# Fitting a minibinder to a bacterial globin surface

A surface that mixes oily and charged groups poses a chemical problem. Covering nonpolar side chains releases water favorably, but covering a polar group costs hydration that a new partner must repay. The target here, a globin family profile domain-containing protein from a Rhodospirillaceae bacterium, offered such a surface, with methionines, valines and tyrosines set among lysines, arginines and serines.

Target sequence: METPDIEFQDEANTLNFQSASDKFYNVLQNDLPEFTQLFTNPEKQHMMFYAALRSIDGLKDNKTKLAVYLRSIGVKHKMLGLTHYHMEIGRNAFEQAIFAGGKDLTHDQRQFYIDSFSQIEKNMGF

Starting binder, 72 residues: MEEEIRDIRILLEMLKEQYPKAEEIYKKIEKNGWTNEELLKELFVYANEIGALTFALKELIVEVLRKIKEAN

Structure prediction before any mutation:
């Protein structure tokens, strides 16, 4: 019962998804403390953010599927009724997250994730 | 209505591609144990992607059904 072991995090030039996720929620907790009142399971939301970044990264070479995925995220978040105020804080938290997780990435590599977030904002109607 | 159907087709293709990923993760967990935290996190990432895709699929189907009803 032996299968080859494959490391799932063996790329030196990828975003540190855990560091980005940790930073995102740290900034949100500081800048929008009522955010935790919106969710009954903050730990699950933290893991979902991590997972979403992983999915976006996995789709970086397929613009059509990435666009559908980002629309899916936008539709889900549009149903939350977020305000421009919430989006401004979320955008700032996301940018800080990508810098924290992307210290070893180029500007263009970090910009990919920032552009993906911008597309989600557009899909939400902002 | 054509935009919704296009997205549905793409979502179904993305869902079809998930089977090999699930099989790979399952084999790794069976080999390394069900208490391996990194592999359980991988399973969560897989499950989260499925959830996003299926959520969007359901919303689009409801929208298509609504538009069919309006056309009648």
């Amino acid at each position: 019962m032996e299968t080859p072991d494959i490391e799932f995090q063996d790329e030196a030039n990828t975003l540190n998804f855990q560091s980005a996720s940790d930073k995102f929620y740290n900034v949100l907790q500081n800048d929008l403390p009522e955010f935790t009142q919106l969710f009954t399971n903050p730990e699950k939301q933290h893991m979902m953010f991590y997972a979403a970044l992983r999915s976006i990264d996995g789709l970086k070479d397929n613009k059509t599927k990435l666009a559908v995925y980002l629309r899916s995220i936008g539709v889900k978040h549009k149903m939350l009724g977020l305000t421009h105020y919430h989006m401004e804080i979320g955008r700032n938290a996301f940018e800080q997250a990508i810098f924290a997780g992307g210290k070893d990435l180029t500007h263009d590599q970090r910009q990919f994730y920032i552009d993906s977030f911008s597309q989600i904002e557009k899909n939400m109607g902002f | 209505m054509e935009e919704e159907i296009r997205d549905i087709r793409i979502l179904l293709e993305m869902l079809k591609e998930q089977y090999p990923k699930a099989e790979e993760i399952y084999k790794k967990i069976e080999k390394n144990g069900w208490t391996n935290e990194e592999l359980l996190k991988e399973l969560f990432v897989y499950a989260n992607e499925i959830g996003a895709l299926t959520f969007a699929l359901k919303e689009l189907i409801v929208e298509v059904l609504r538009k069919i009803k309006e056309a009648n």

All structures and effects on binding described here came from computation, and none was measured.

The binder used two helices. The first lay against the target's Leu59, Thr64, Lys65 and Val68 and formed salt bridges with Lys65 and Arg71. The second stretched from the target's Met47, Tyr50 and Arg54 to its Val75 and Met79. Every edit was made in the binder, and each variant was compared with the incumbent, the best design so far, which at first was the starting binder.

## 1. Lys28→Arg

Lys28, in the binder's first helix, rested against the target's Ile6. With arginine in its place, predicted binding was essentially unchanged, and the edit was not kept. Arg28 only grazed Ile6, which suggests that this outlying contact contributed little.

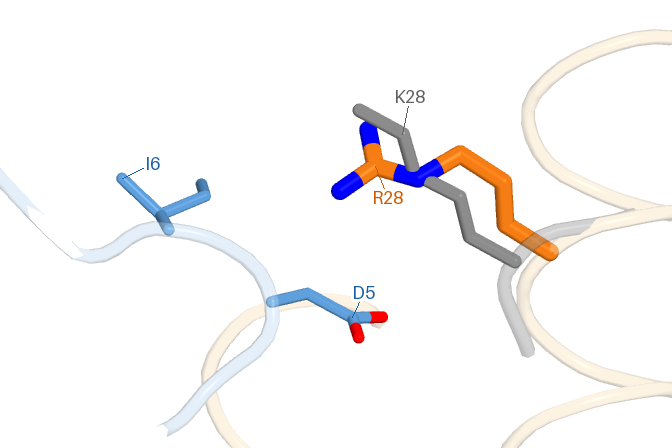
Lys28→Arg near the target's Asp5 and Ile6, with the old side chain gray, the new one orange and target residues blue, as in all the close-ups. In every panel, a dashed line is a polar contact in that particular model; the description keeps to bonds found in a majority of the models.

## 2. Val45→Thr and Asn48→Asp

In the second helix, Val45 touched the target's Tyr50, Ala51 and Arg54, while Asn48 lay on its Met48 and Ala51. The variant was predicted to bind worse and was dropped. Thr45 no longer reached Tyr50, and Asp48 kept the same neighbors. Both edits added polarity over a largely nonpolar patch, plausibly raising the cost of shedding water, but their effects could not be separated.

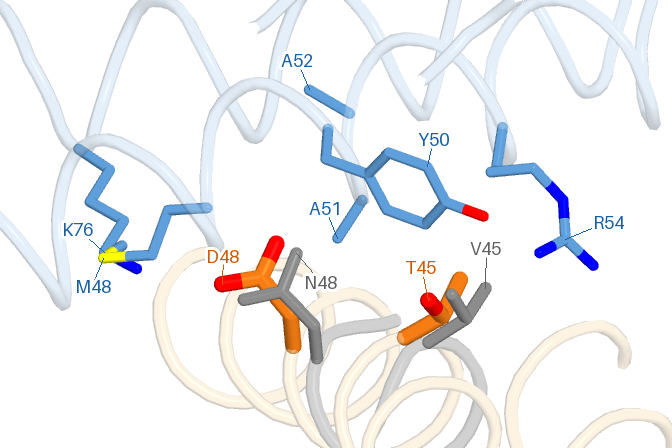
Val45→Thr and Asn48→Asp beside the target's Met48, Tyr50, Ala51 and Arg54.

## 3. Met14→Lys and Glu42→Met

Met14, in the first helix, nestled among the target's Leu59, Lys65 and Val68. Glu42, in the second, formed a salt bridge with its Arg54. This variant was expected to be a much weaker binder and was discarded. No reliable bound arrangement emerged. Either a positive charge in a nonpolar niche or the removal of Arg54's partner could have been responsible.

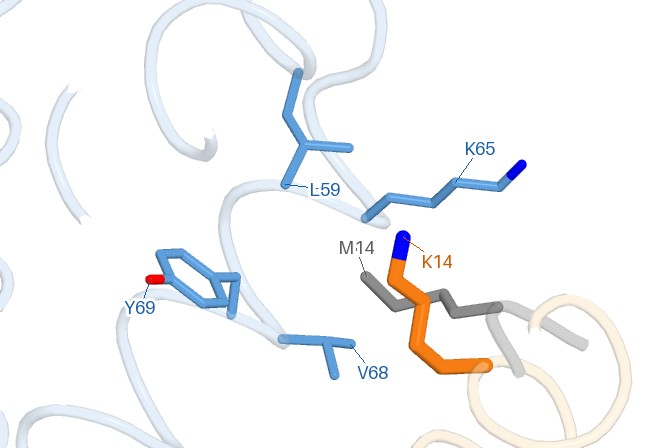
Met14→Lys among the target's Leu59, Lys65, Val68 and Tyr69.

## 4. Phe55→Trp

Phe55, in the second helix, covered the target's Val75, Lys76 and Met79. Tryptophan left predicted binding about level, so phenylalanine stayed. The larger ring kept Lys76 and Met79 but lost Val75, and elsewhere the binder's Arg6 came close to the like-charged target Arg71. The patch apparently accepted either aromatic ring without rewarding extra size.

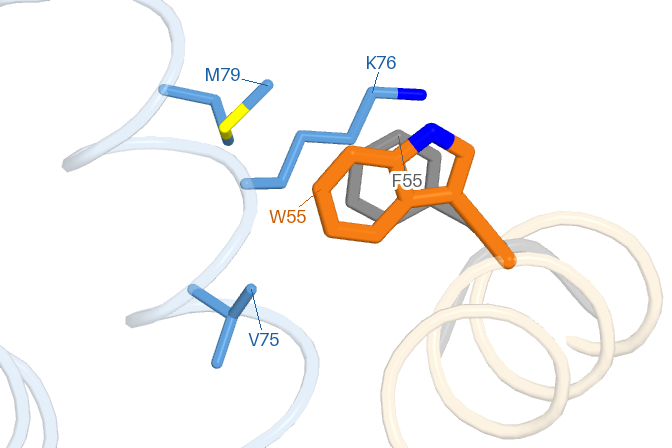
Phe55→Trp against the target's Val75, Lys76 and Met79.

## 5. Asp7→Glu

Asp7, early in the first helix, made a salt bridge with the target's Arg71. When it became glutamate, the modelled interface deteriorated, and the incumbent stood. The binder adopted a different pose, with Glu7 hydrogen-bonded to the target's Gln18 and touching its Met47. Retaining the charge had not preserved the bridge, so side-chain length may also have mattered, although the changed pose makes a local explanation uncertain.

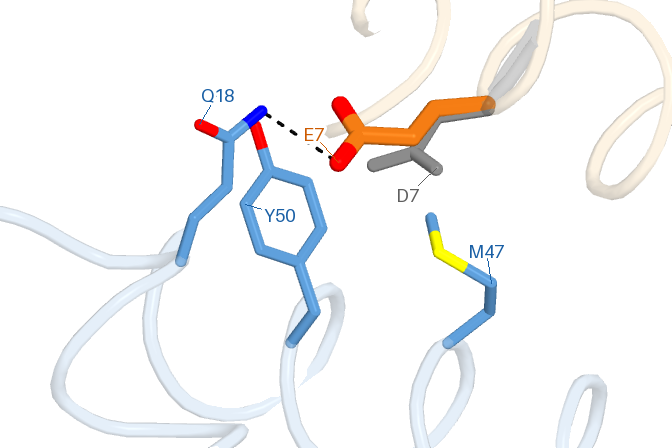
Asp7→Glu near the target's Gln18, Met47 and Tyr50, with the old binder laid onto the new pose.

## 6. Asn32→Asp

Asn32, at the end of the first helix, had no lasting contact with the target. The predicted effect of aspartate was negligible, and it was not adopted. Asp32 found no partner either, so its charge presumably remained in water.

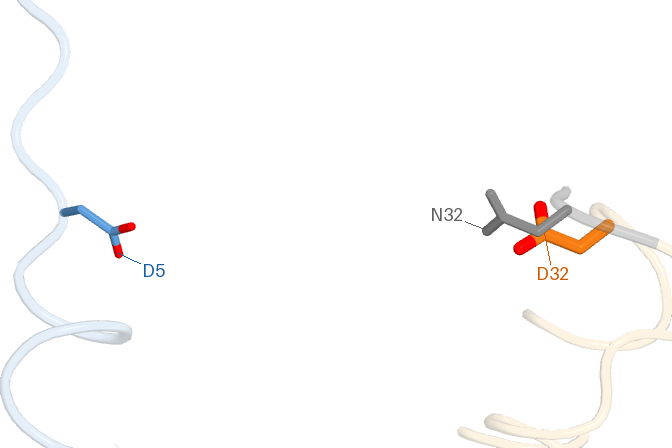
Asn32→Asp with the target's Asp5.

## 7. Gln18→Lys and Ala71→Ser

Neither the binder's Gln18, in the first helix, nor its Ala71, in the second, consistently touched the target. The variant was predicted to bind about as well as the incumbent, which remained. Both replacements also stayed clear of the target, the likely reason they made so little difference.

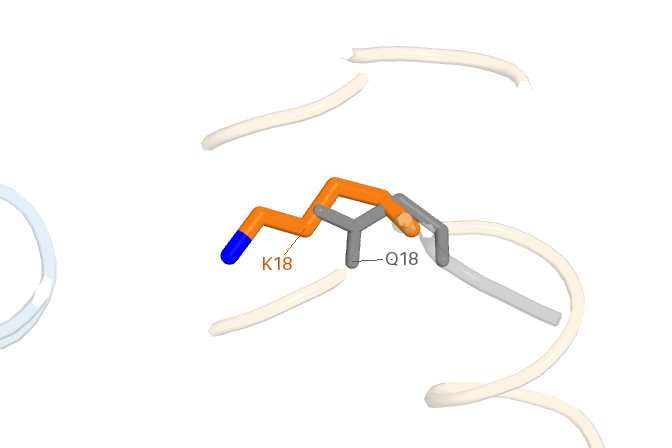
Gln18→Lys in the binder, with no target residue close enough to be drawn.

## 8. Phe55→Pro

Proline replaced the binder ring that lay across the target's Val75, Lys76 and Met79. Predicted binding was sharply reduced, and the edit was rejected. The binder could not be placed with confidence. Proline lacks both a broad aromatic face and the backbone NH that helices use for hydrogen bonding. Since tryptophan had been tolerated, lost coverage, a distorted helix or both were plausible causes.

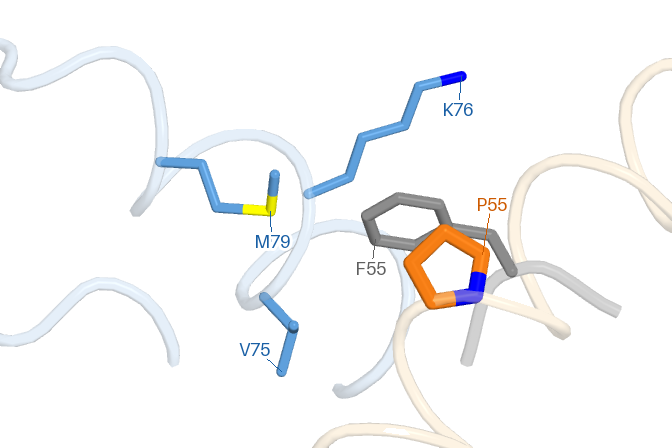
Phe55→Pro facing the target's Val75, Lys76 and Met79.

## 9. Lys31→Thr

Lys31 sat late in the first helix with no regular target partner. After the change to threonine, the modelled interface was no better or worse, and lysine was retained. Thr31 was equally unengaged, suggesting that the target had little use for a charge here.

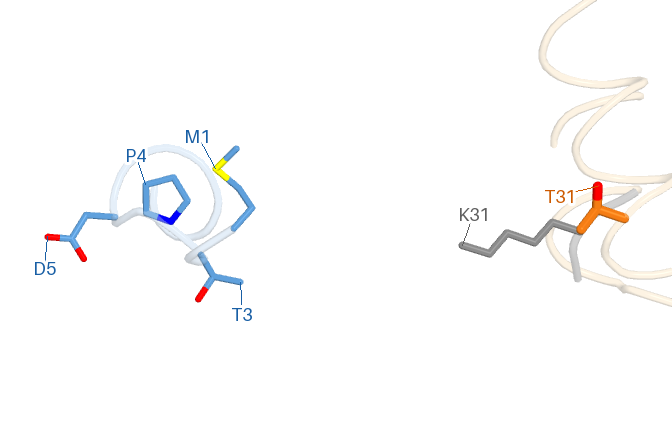
Lys31→Thr near the target's Met1, Thr3, Pro4 and Asp5.

## 10. Ile10→Gly

Ile10, in the first helix, leaned on the target's Thr64 and Val68. The glycine variant was expected to be a weaker binder and was set aside. Gly10 scarcely reached Val68, and the binder's Lys41 lost its hydrogen bond to the target's Gln18. The binder's Met14, Ala56 and Glu59 gained contacts with the target's Tyr69, Val75 and Met79, respectively. These apparently did not offset the missing nonpolar bulk or glycine's tendency to loosen helices.

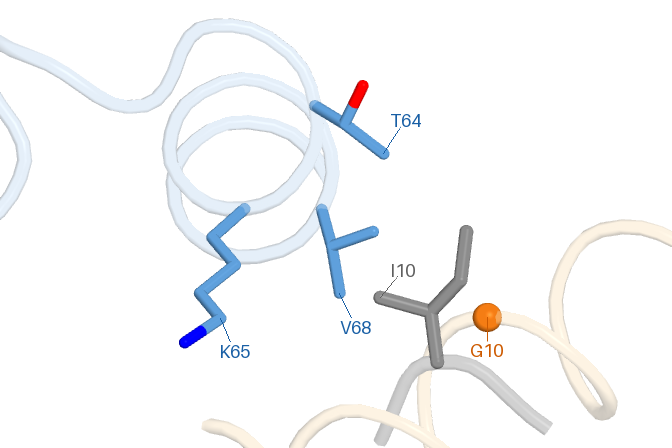
Ile10→Gly beside the target's Thr64, Lys65 and Val68.

## 11. Glu13→Tyr

Glu13, in the first helix, only brushed the target's Lys65. Tyrosine brought no appreciable change in predicted binding and was not carried forward. Tyr13 did settle against Lys65, but that added contact may simply have balanced the loss of a nearby opposite charge.

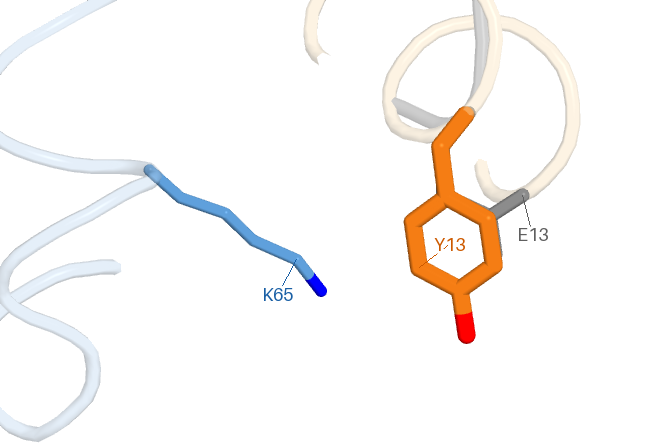
Glu13→Tyr next to the target's Lys65.

## 12. Met14→Lys and Glu38→Ser

Met14 occupied the niche formed by the target's Leu59, Lys65 and Val68, whereas Glu38, in the second helix, had no persistent contact. The predicted effect was strongly negative, so neither edit survived. No dependable pose was found. Lys14 was the likelier cause, being shared with variant 3 and bringing a positive charge beside nonpolar groups and the target's Lys65, but it was never tested alone.

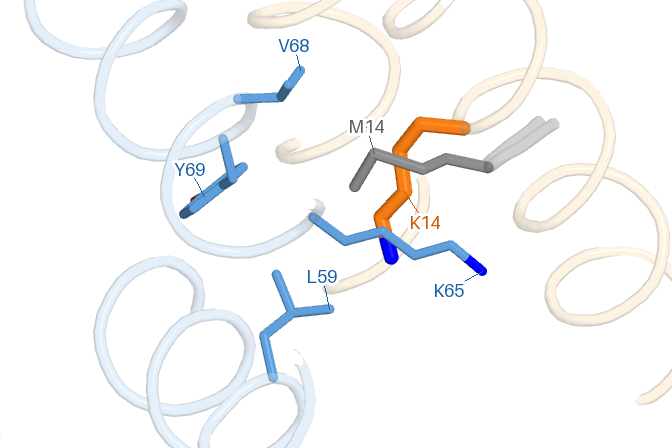
Met14→Lys in the vicinity of the target's Leu59, Lys65, Val68 and Tyr69.

## 13. Glu42→His and Val45→Asp

Binder Glu42 paired with the target's Arg54, and Val45, a helical turn away, contacted its Tyr50, Ala51 and Arg54. This variant was predicted to bind far worse and was abandoned. Its placement on the target was uncertain. Histidine could not reproduce the salt bridge, and aspartate put a charge where a nonpolar group had fitted. The latter echoed variant 2, though neither variant isolated position 45.

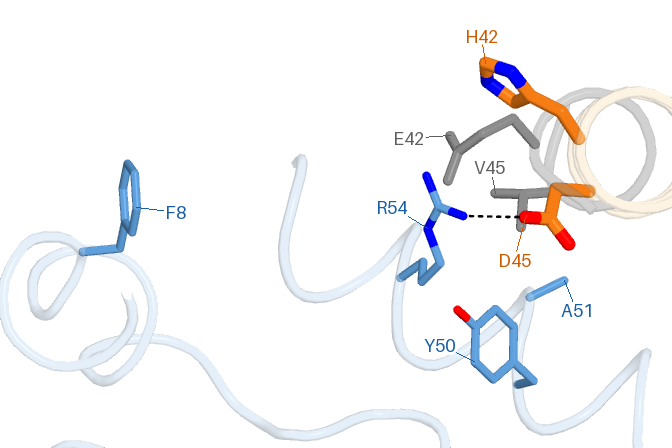
Glu42→His and Val45→Asp near the target's Phe8, Tyr50, Ala51 and Arg54.

## 14. Glu24→Ala and Lys31→Ile

In the first helix, Glu24 made glancing contact with the target's Ile6, and Lys31 had no stable partner. Predicted binding stayed much the same, as did the incumbent. Neither replacement engaged the target, so the added nonpolar character probably had nothing to cover.

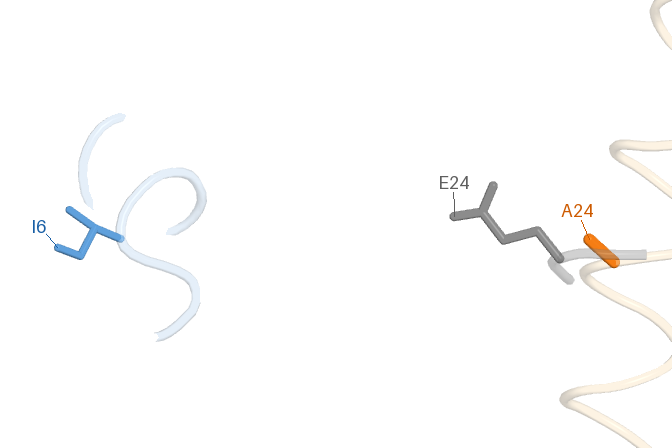
Glu24→Ala near the target's Ile6.

## 15. Glu49→Met and Ala52→Asn

Midway along the second helix, Glu49 hydrogen-bonded to the target's Ser55, while Ala52 barely reached its Tyr69, Ser72 and Ile73. The modelled interface improved, and this variant became the incumbent. Met49 lay against the target's Ser55, Leu59 and Tyr69, and Asn52 hydrogen-bonded to its Tyr69 and Lys76. Methionine may have suited the partly nonpolar surroundings better than a carboxylate, while asparagine reached polar groups that alanine could not bond with. Neither edit could be credited individually.

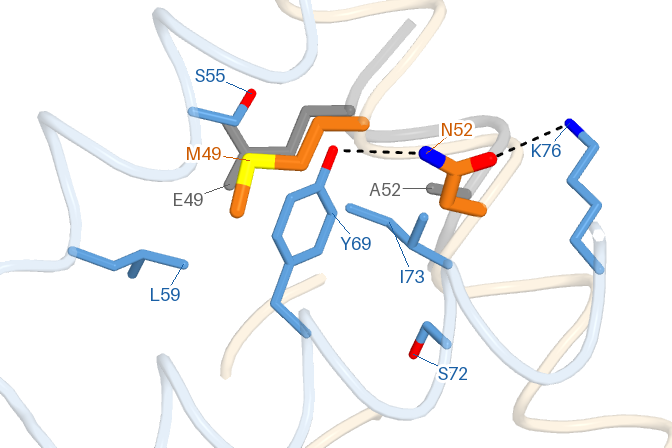
Glu49→Met and Ala52→Asn among the target's Ser55, Leu59, Tyr69, Ser72, Ile73 and Lys76.

## 16. Asn52→Gln

The newly introduced Asn52 was hydrogen-bonded to the target's Tyr69 and Lys76. With glutamine there, the design was expected to be a stronger binder, and it took over as incumbent. Gln52 fitted against the target's Tyr69, Ser72 and Ile73 and hydrogen-bonded to Lys76 and to both the side chain and backbone of Ser72. Its extra methylene probably let it combine close packing with well-placed hydrogen bonds. The gain came although the binder's Met49 lost contact with target Leu59, and its Glu59 with target Val75.

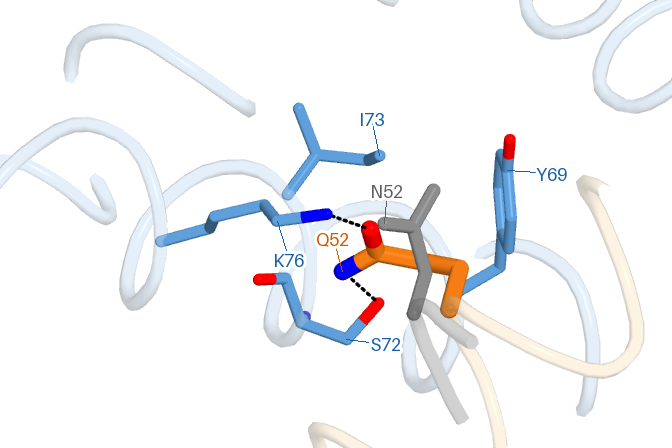
Asn52→Gln beside the target's Tyr69, Ser72, Ile73 and Lys76.

## 17. Asp7→Gln

In the incumbent, now carrying Met49 and Gln52, Asp7 still formed its salt bridge with the target's Arg71. Glutamine reduced predicted binding and was not kept. Gln7 merely skimmed the target's Val68 and Arg71. The binder's Gln52 also lost its contact with target Ile73 and its hydrogen bond to Lys76, although Met49 regained target Leu59. Together with variant 5, this suggested that aspartate's short reach and charge suited the position.

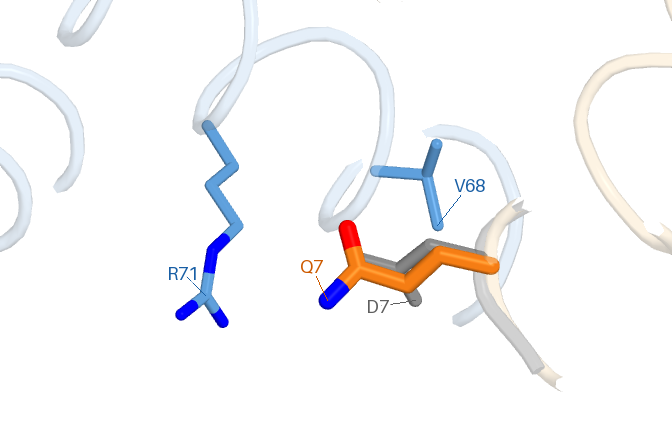
Asp7→Gln near the target's Val68 and Arg71.

## 18. Asp7→Gln and Gln52→Asn

These edits replaced the binder's partner for target Arg71 and the glutamine that engaged target Tyr69, Ser72, Ile73 and Lys76. The predicted effect was negative, leaving the incumbent in place. Gln7 now rested on Arg71 and hydrogen-bonded to it, and Asn52 again bonded to Tyr69 and Lys76. The binder's Met14, Met49 and Leu53 picked up the target's Val68, Leu59 and Tyr69, respectively. Both edits probably contributed to the decline, since variants 16 and 17 had separately favored Gln52 and Asp7.

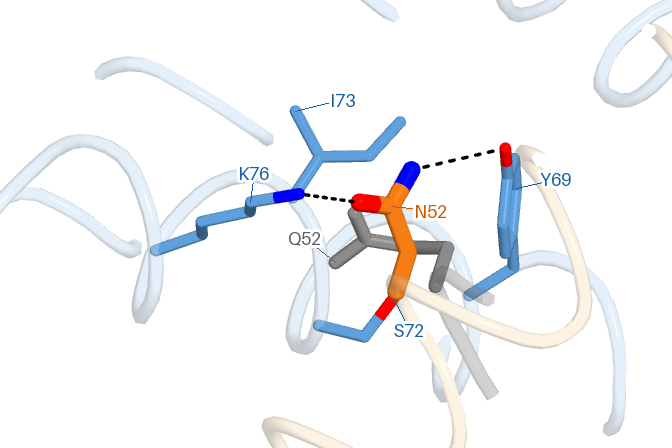
Gln52→Asn beside the target's Tyr69, Ser72, Ile73 and Lys76.

## What this target wants from a binder

The best design was variant 16, which differed from the start by Glu49→Met and Ala52→Gln. It was predicted to bind far better than the starting binder, and its interface was modelled with confidence.

Final sequence: MEEEIRDIRILLEMLKEQYPKAEEIYKKIEKNGWTNEELLKELFVYANMIGQLTFALKELIVEVLRKIKEAN

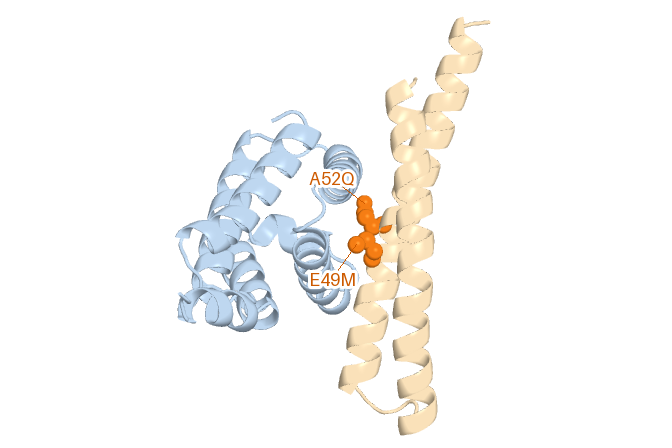
The whole final complex, with the target pale blue, the binder pale orange and the side chains that differ from the start as orange spheres.

On the binder's first helix, the predictions favored aspartate at position 7, opposite target Arg71, and nonpolar bulk at position 10, over target Val68. They also supported keeping Met14 against target Leu59 and Lys65, though only through paired edits.

On the second helix, they favored glutamine at position 52, long enough to pack and hydrogen-bond around target Ser72, and an aromatic ring at 55, by target Lys76 and Met79. Paired edits pointed to Met49 near target Tyr69, nonpolar Val45 over Tyr50 and Ala51, neutral Asn48 over Met48, and acidic Glu42 opposite Arg54. The binder's Leu11, Glu17, Lys41, Phe44 and Ala56 also contacted the target but were never varied.

Edits at binder positions 13, 18, 24, 28, 31, 32 and 71 made little predicted difference. The predictions argued against glycine or proline in place of large contact residues, against disturbing the salt bridges to the target's arginines, and against bringing charge onto its nonpolar patches.